User: An aspartate stands out on this target, with an arginine, a lysine and a tyrosine from a minibinder converging on it in the starting model. The target is a Chitinophagaceae protein containing a co-chaperone DjlA N-terminal domain.

Target sequence: MITTGITTKEEAICHLFLHCCYKDGDFKEKELDFVSGLFVALDLHATLNFKEQVVQYRNYKNLITDEHEYLTALVKQINPVHAYALYSYCAEIVLSDARLELLEEKLLQTLGGILDISTDMQQSFTALITQRKAVELEKIF

Starting binder: SRRLKRAMQRIRRRLKRLRRAVERAERRANARRQRDLLYRAEFFSNFFFNEGTDEFDDSVFEFDEELLQIFLRLILKYIRELVEALRQ

In silico complex, binder last:
């Protein structure tokens, strides 16, 4: 229902990443730094007006009452060929400060289920990303 | 708000000049990096203007000063890195 204005794969990818950024209530600088690089790498900047997408997401984000239904609709629109990659980018946004809050954990668990990714594989992705962030912070292996 | 408008208009003009420099730069190993930095700076700068125009509009930040400051820091970071990349 609230996703009826999301009609393209590019829009659905954008809104999924925005949702990952907003899950803890505030944009973080590291999340935005990562996401901007990803949007450019995926050529989304060539097809989307990001200001309009942010405004649209903000208008409906508080109306999301069933996150599973919401994420299912986005994933259906994305129709991913590389589900592991999609999950890993979402996990990297969520883990940008090397912390995983309860709501972010539920987001990743729900997304992983929709993408048919095993719990063990999900834990492997998050463990790897967490270690990489720890190395970046501590400057040591 | 008027100081922010003037500051963002100056940044936008600078990005237009940097875009021309990126387009004129010789093909080199860092050409993709220059383009990526430009596009990321433009990505955040464009939030301050109406689509396809130079008409200032910061309404997306009206209740979120922290977000506005994050956008400004990222724009300036990417501009600084792009200027350095163009010198190489």

How should I read the outcomes?

Reply: Every structure and binding effect here is predicted, and none is measured. That aspartate is the target's D33. Each mutant is built on the running best and compared with it.

User: What does F48Q do, in the binder's helix 2?

Reply: F48 has no consistent contact with the target. Computed binding goes down. Glutamine makes no lasting contact either, while binder E51 lets go of target N49 and binder D57 loses a backbone hydrogen bond to target K51. The phenylalanine may help position the adjoining binder loop.

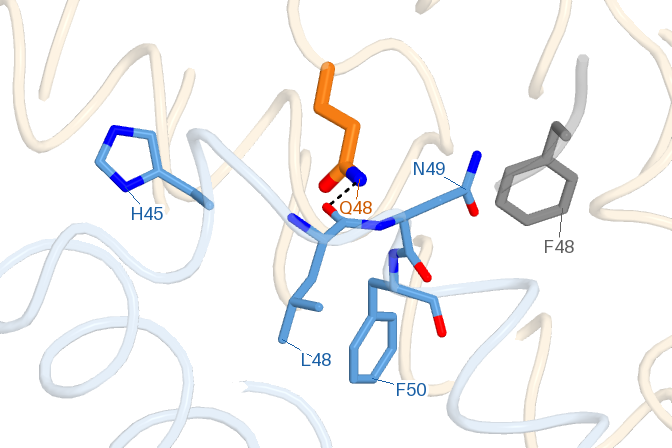
F48Q near target H45, L48, N49 and F50, with the old binder laid onto the new pose, the old side chain gray, the new one orange and target residues blue. Each close-up shows one of several predicted models, with close polar atoms joined by dashes; the text goes by what most predictions agree on, which may be fewer bonds.

User: What about L74H, in helix 4?

Reply: L74 rests against target E29, L32 and D33. The replacement is expected to hurt. Histidine keeps only E29, and binder Y78 loses its hydrogen bond to target S36. A flat, polar ring probably covers L32 less well than leucine does.

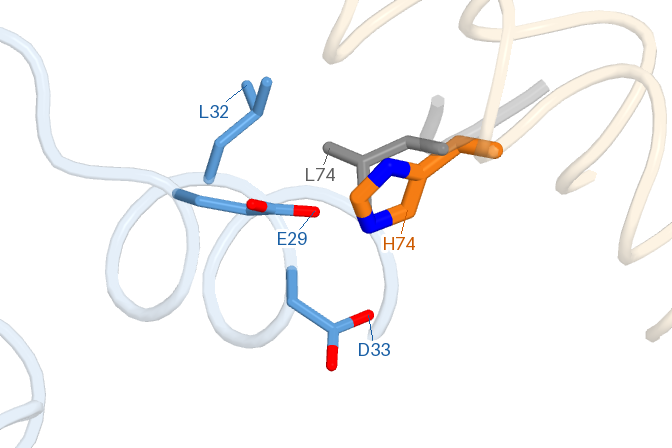
L74H with target E29, L32 and D33.

User: And F44W, back in helix 2?

Reply: F44 lies against target L32 and S36. Predicted affinity falls sharply. The mutant cannot be placed reliably on the target, so its contacts are unknown, but the larger indole may not fit the space.

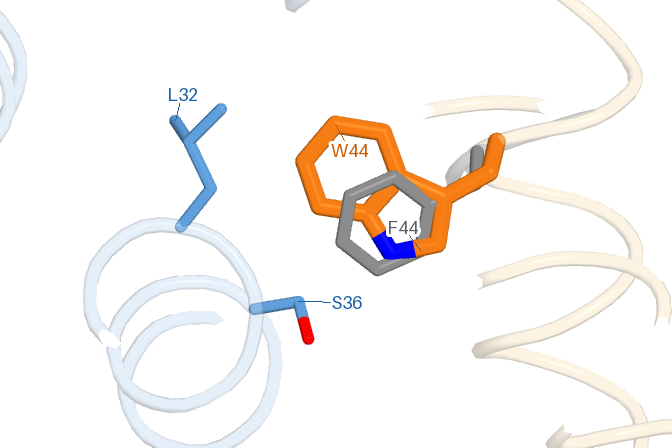
F44W with target L32 and S36.

User: How does F47E fare?

Reply: F47, in helix 2, nestles against target F50, K51 and V54 and forms a backbone hydrogen bond with K51. Glutamate is predicted to be strongly deleterious. No dependable binding arrangement emerges. A charge over this largely nonpolar patch probably costs more than pairing with the lysine could repay.

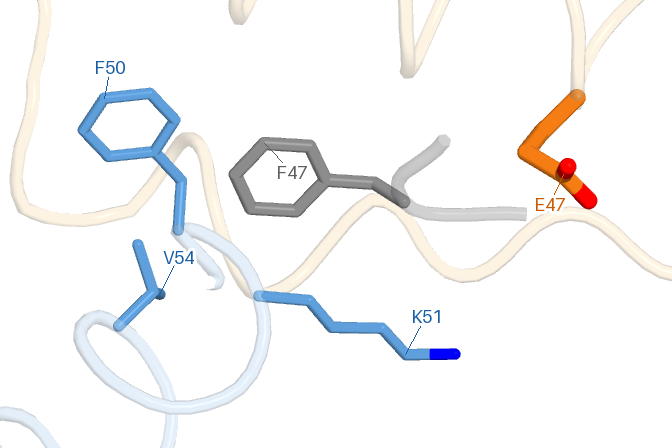
F47E laid onto the earlier design's pose, with target F50, K51 and V54.

User: What if E51L and L74D come together?

Reply: The binder's loop residue E51 touches and hydrogen-bonds to target N49, close to the like charge of target E52. L74 covers target E29, L32 and D33. Computed binding drops steeply, and the modelled complex is too uncertain to read. An aspartate between two target acids could be repelled, but the two replacements cannot be judged separately.

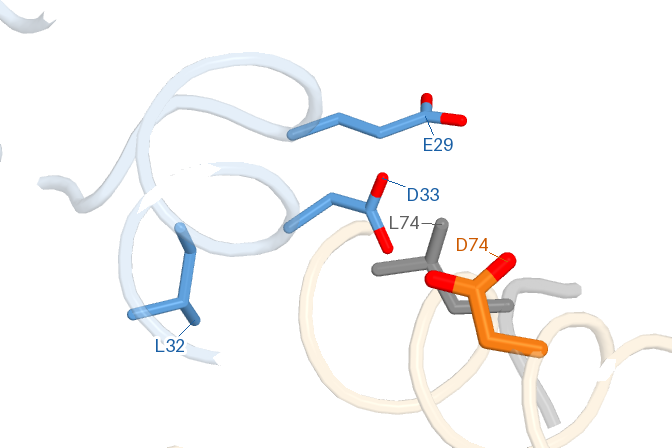
L74D with target E29, L32 and D33.

User: And R40H with F71W?

Reply: R40, in helix 2, forms a salt bridge with target D33, hydrogen-bonds to its backbone and to S36, and lies along S36, G37 and V40. Binder F71, in helix 4, touches target L32. The pair is predicted to diminish binding greatly. With no trustworthy placement, either the shortened polar side chain or the enlarged ring could be responsible.

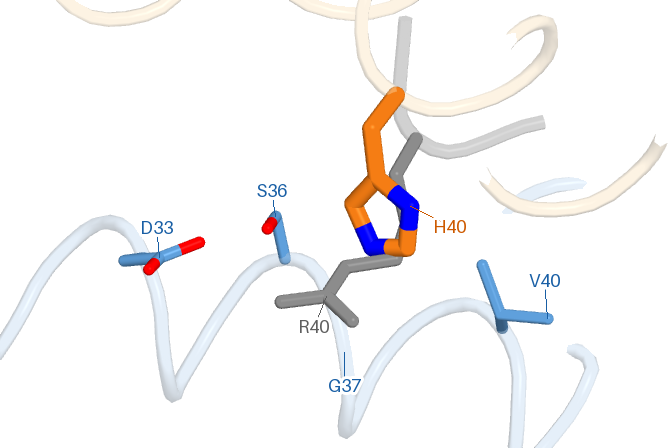
R40H with target D33, S36, G37 and V40.

User: What happens with Y39T plus L74K?

Reply: Y39, in helix 2, leans on target V40 and H45, and binder L74 on target E29, L32 and D33. This mutant is expected to hurt badly. Its position on the target is unresolved. It gives up two hydrophobic surfaces at once, and this result alone cannot apportion the loss.

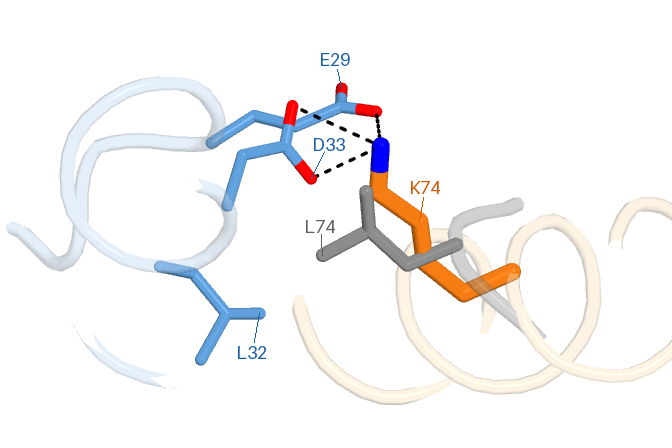
L74K with target E29, L32 and D33.

User: What about L74K by itself?

Reply: The same leucine contacts with target E29, L32 and D33 are at stake. Predicted affinity falls, though less than with Y39T included, which suggests that Y39 contributes. Lysine forms salt bridges with both acids but leaves L32, and binder R40 loses its salt bridge and hydrogen bonds to target D33 and S36. The new charge may compete with R40, so attractive pairs need not add up to a gain.

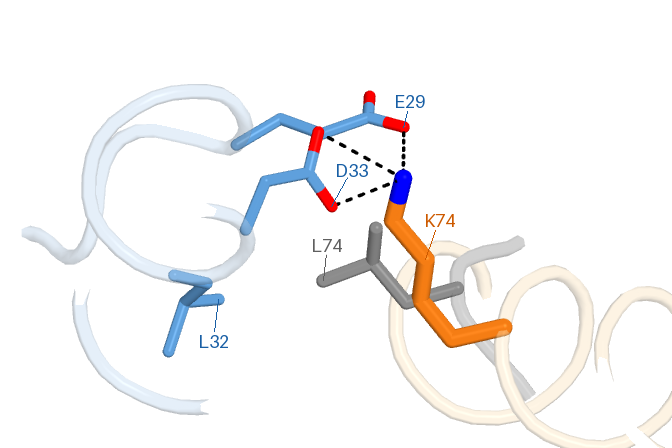
L74K alone, with target E29, L32 and D33.

User: What does F49V do, in the loop after helix 2?

Reply: Binder F49 meets the target through a backbone hydrogen bond to K51. Computed binding goes up, and this mutant becomes the running best.

Valine keeps that bond, which needs no particular side chain. Binder F43 trades target S36 for H45, while binder F44 and F63 reach target F50 and V54, respectively, although binder F47 loses its backbone bond. The smaller residue may let the surrounding rings settle closer.

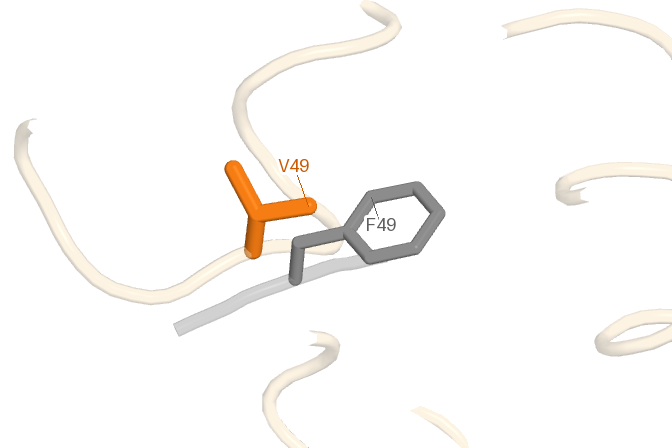
F49V, with no target residue close enough to be drawn.

User: And N50V with F71L?

Reply: Binder N50, in the same loop, only grazes target K51, and binder F71 now sits against target F50. Together they are predicted to boost binding, so both join F49V in the running best.

Valine has no persistent target contact, and leucine just brushes target L32. Binder F47 regains its backbone bond to target K51 and binder F63 reaches that lysine too, while binder V60 and R73 lose some packing. The gain may be indirect, and neither replacement can be credited alone.

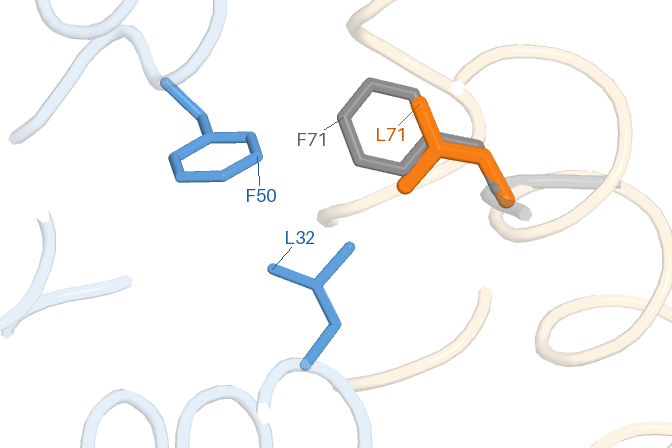
F71L with target L32 and F50.

User: How about D57T?

Reply: This binder loop aspartate forms a salt bridge with target K51. Threonine is predicted to be highly deleterious. It scarcely reaches the lysine, and binder R40 loses its packing along target S36, G37 and V40. The charge pair probably helps hold the whole binder in register.

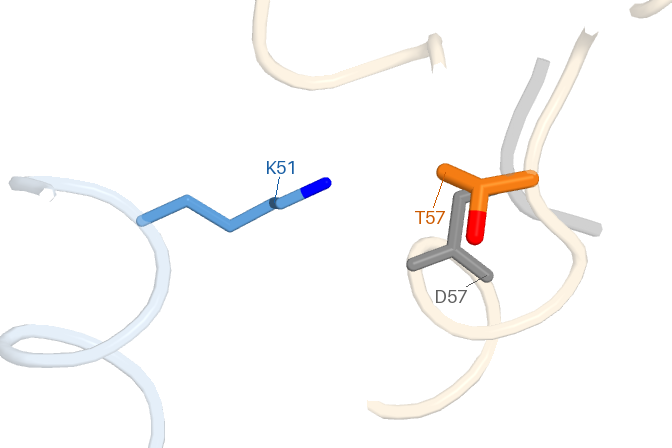
D57T with target K51.

User: What comes of V60W with L74Y?

Reply: V60, in helix 3, makes only glancing contact with target K51, and binder L74 still covers target E29, L32 and D33. Predicted affinity falls a long way.

Tryptophan does lie against K51, and tyrosine touches E29 and D33 and hydrogen-bonds to the E29 backbone. But the L32 contact disappears, as does the salt bridge from binder K77 to target D33. The tyrosine may crowd its neighbours, though the tryptophan could share the blame.

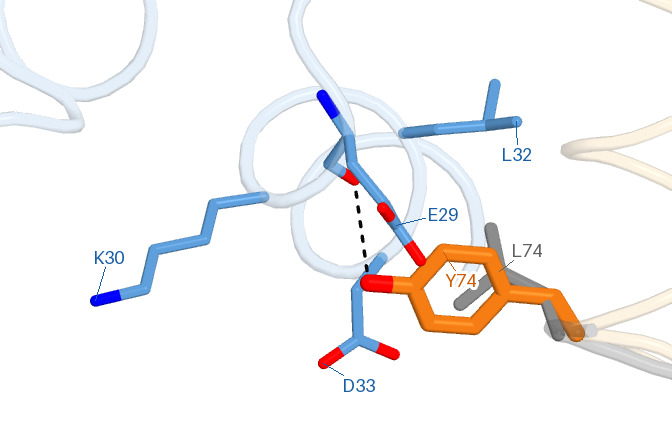
L74Y with target E29, K30, L32 and D33.

User: And F43L, in helix 2?

Reply: F43 sits among target F39, H45 and F50. The replacement is expected to hurt considerably. Leucine keeps both phenylalanines but misses H45, while binder R40 slips off target G37 and V40 and binder F44 off target F50. This aromatic cluster seems to need the breadth of a ring, beyond hydrophobicity alone.

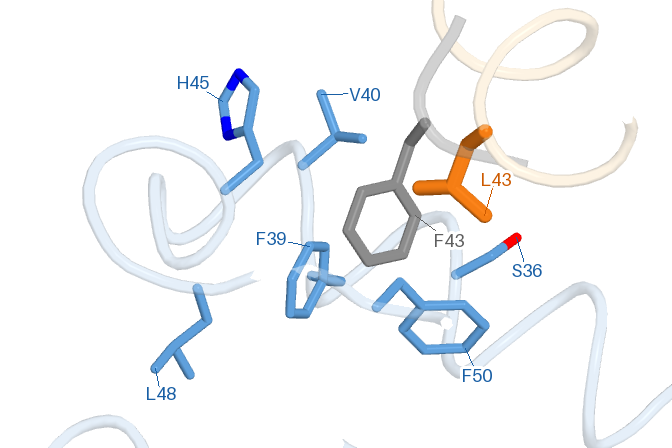
F43L with target S36, F39, V40, H45, L48 and F50.

User: What does R40H do on its own?

Reply: R40 still binds target D33 and S36 through charge and hydrogen bonds and stretches along G37 and V40. Computed binding goes down sharply. Histidine merely skims S36 and G37, and binder Y78 loses its hydrogen bond to target S36. Shorter and mostly uncharged, histidine probably cannot do either of arginine's jobs. This could also account for the earlier result with F71W, without clearing the tryptophan.

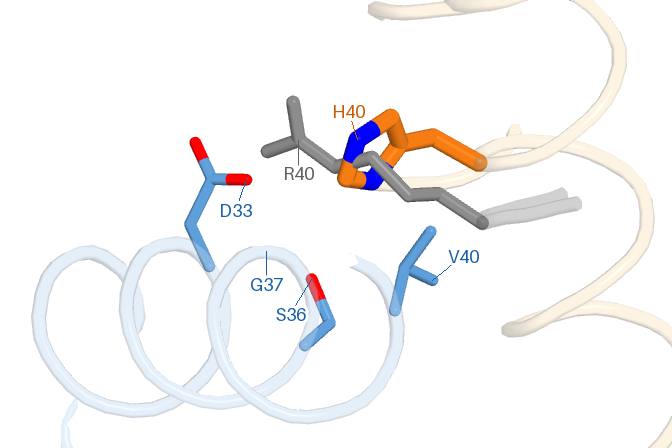
R40H alone, with target D33, S36, G37 and V40.

User: What about Q34L, also in helix 2?

Reply: Q34 makes no sustained contact with the target. Leucine is predicted to be beneficial and is carried into the running best. It has no regular target contact either, and the interface is otherwise unchanged, so the contacts do not explain the gain.

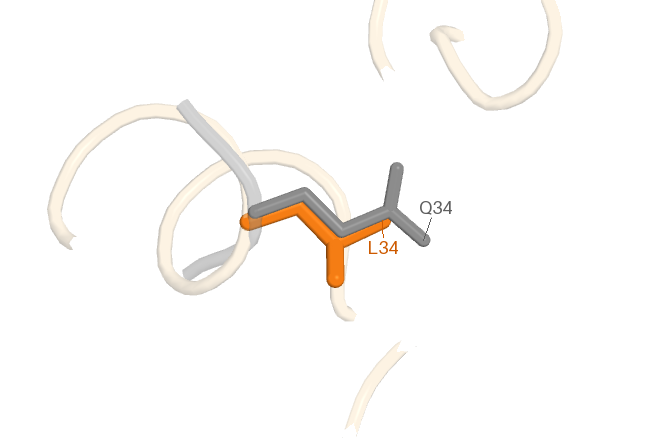
Q34L, with no target residue close enough to be drawn.

User: And D64M?

Reply: D64, in the binder loop before helix 4, forms a salt bridge with target R58. Methionine is predicted to diminish binding severely. The mutant has no reliable placement, and losing the charge that pairs with R58 is a plausible cause.

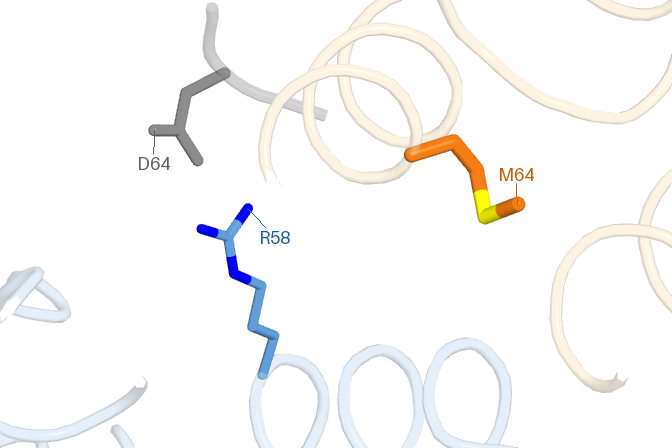
D64M laid onto the earlier design's pose, with target R58.

User: Which design comes out best overall?

Reply: The one carrying Q34L, F49V, N50V and F71L. Its computed binding is far above that of the start, and its interface is predicted with confidence.

Final binder: SRRLKRAMQRIRRRLKRLRRAVERAERRANARRLRDLLYRAEFFSNFFVVEGTDEFDDSVFEFDEELLQILLRLILKYIRELVEALRQ

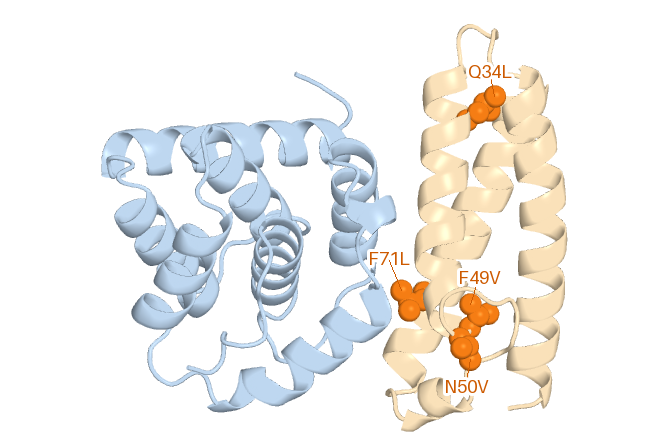
The whole final complex, with the target pale blue, the binder pale orange and side chains that differ from the start as orange spheres.

User: So what does this target want from a binder?

Reply: The predictions favor a hydrophobic centre bordered by matched charges. Phenylalanines at binder positions 43, 44 and 47 cover target L32, F39, H45, F50 and V54, with binder Y39 alongside. Leucine at binder position 74 reaches target L32 while sitting between two acids.

On the acidic side, the models favor arginine at binder position 40 for target D33, accompanied by binder K77 and Y78, with binder R73 facing target E29. The R73, K77 and Y78 roles rest on modelled contacts alone. On the basic side, aspartates at binder positions 57 and 64 pair with target K51 and R58.

The predicted gains come from aliphatic residues at the margins or away from the interface: leucine at binder position 34, valine at 49, and valine at 50 together with leucine at 71. Even there, caution applies, since replacing binder F48 is expected to hurt despite its lack of steady contact. The predictions argue against shrinking binder F43, enlarging F44, putting an acid at 47, making 74 polar or charged, and removing the charges at 40, 57 or 64.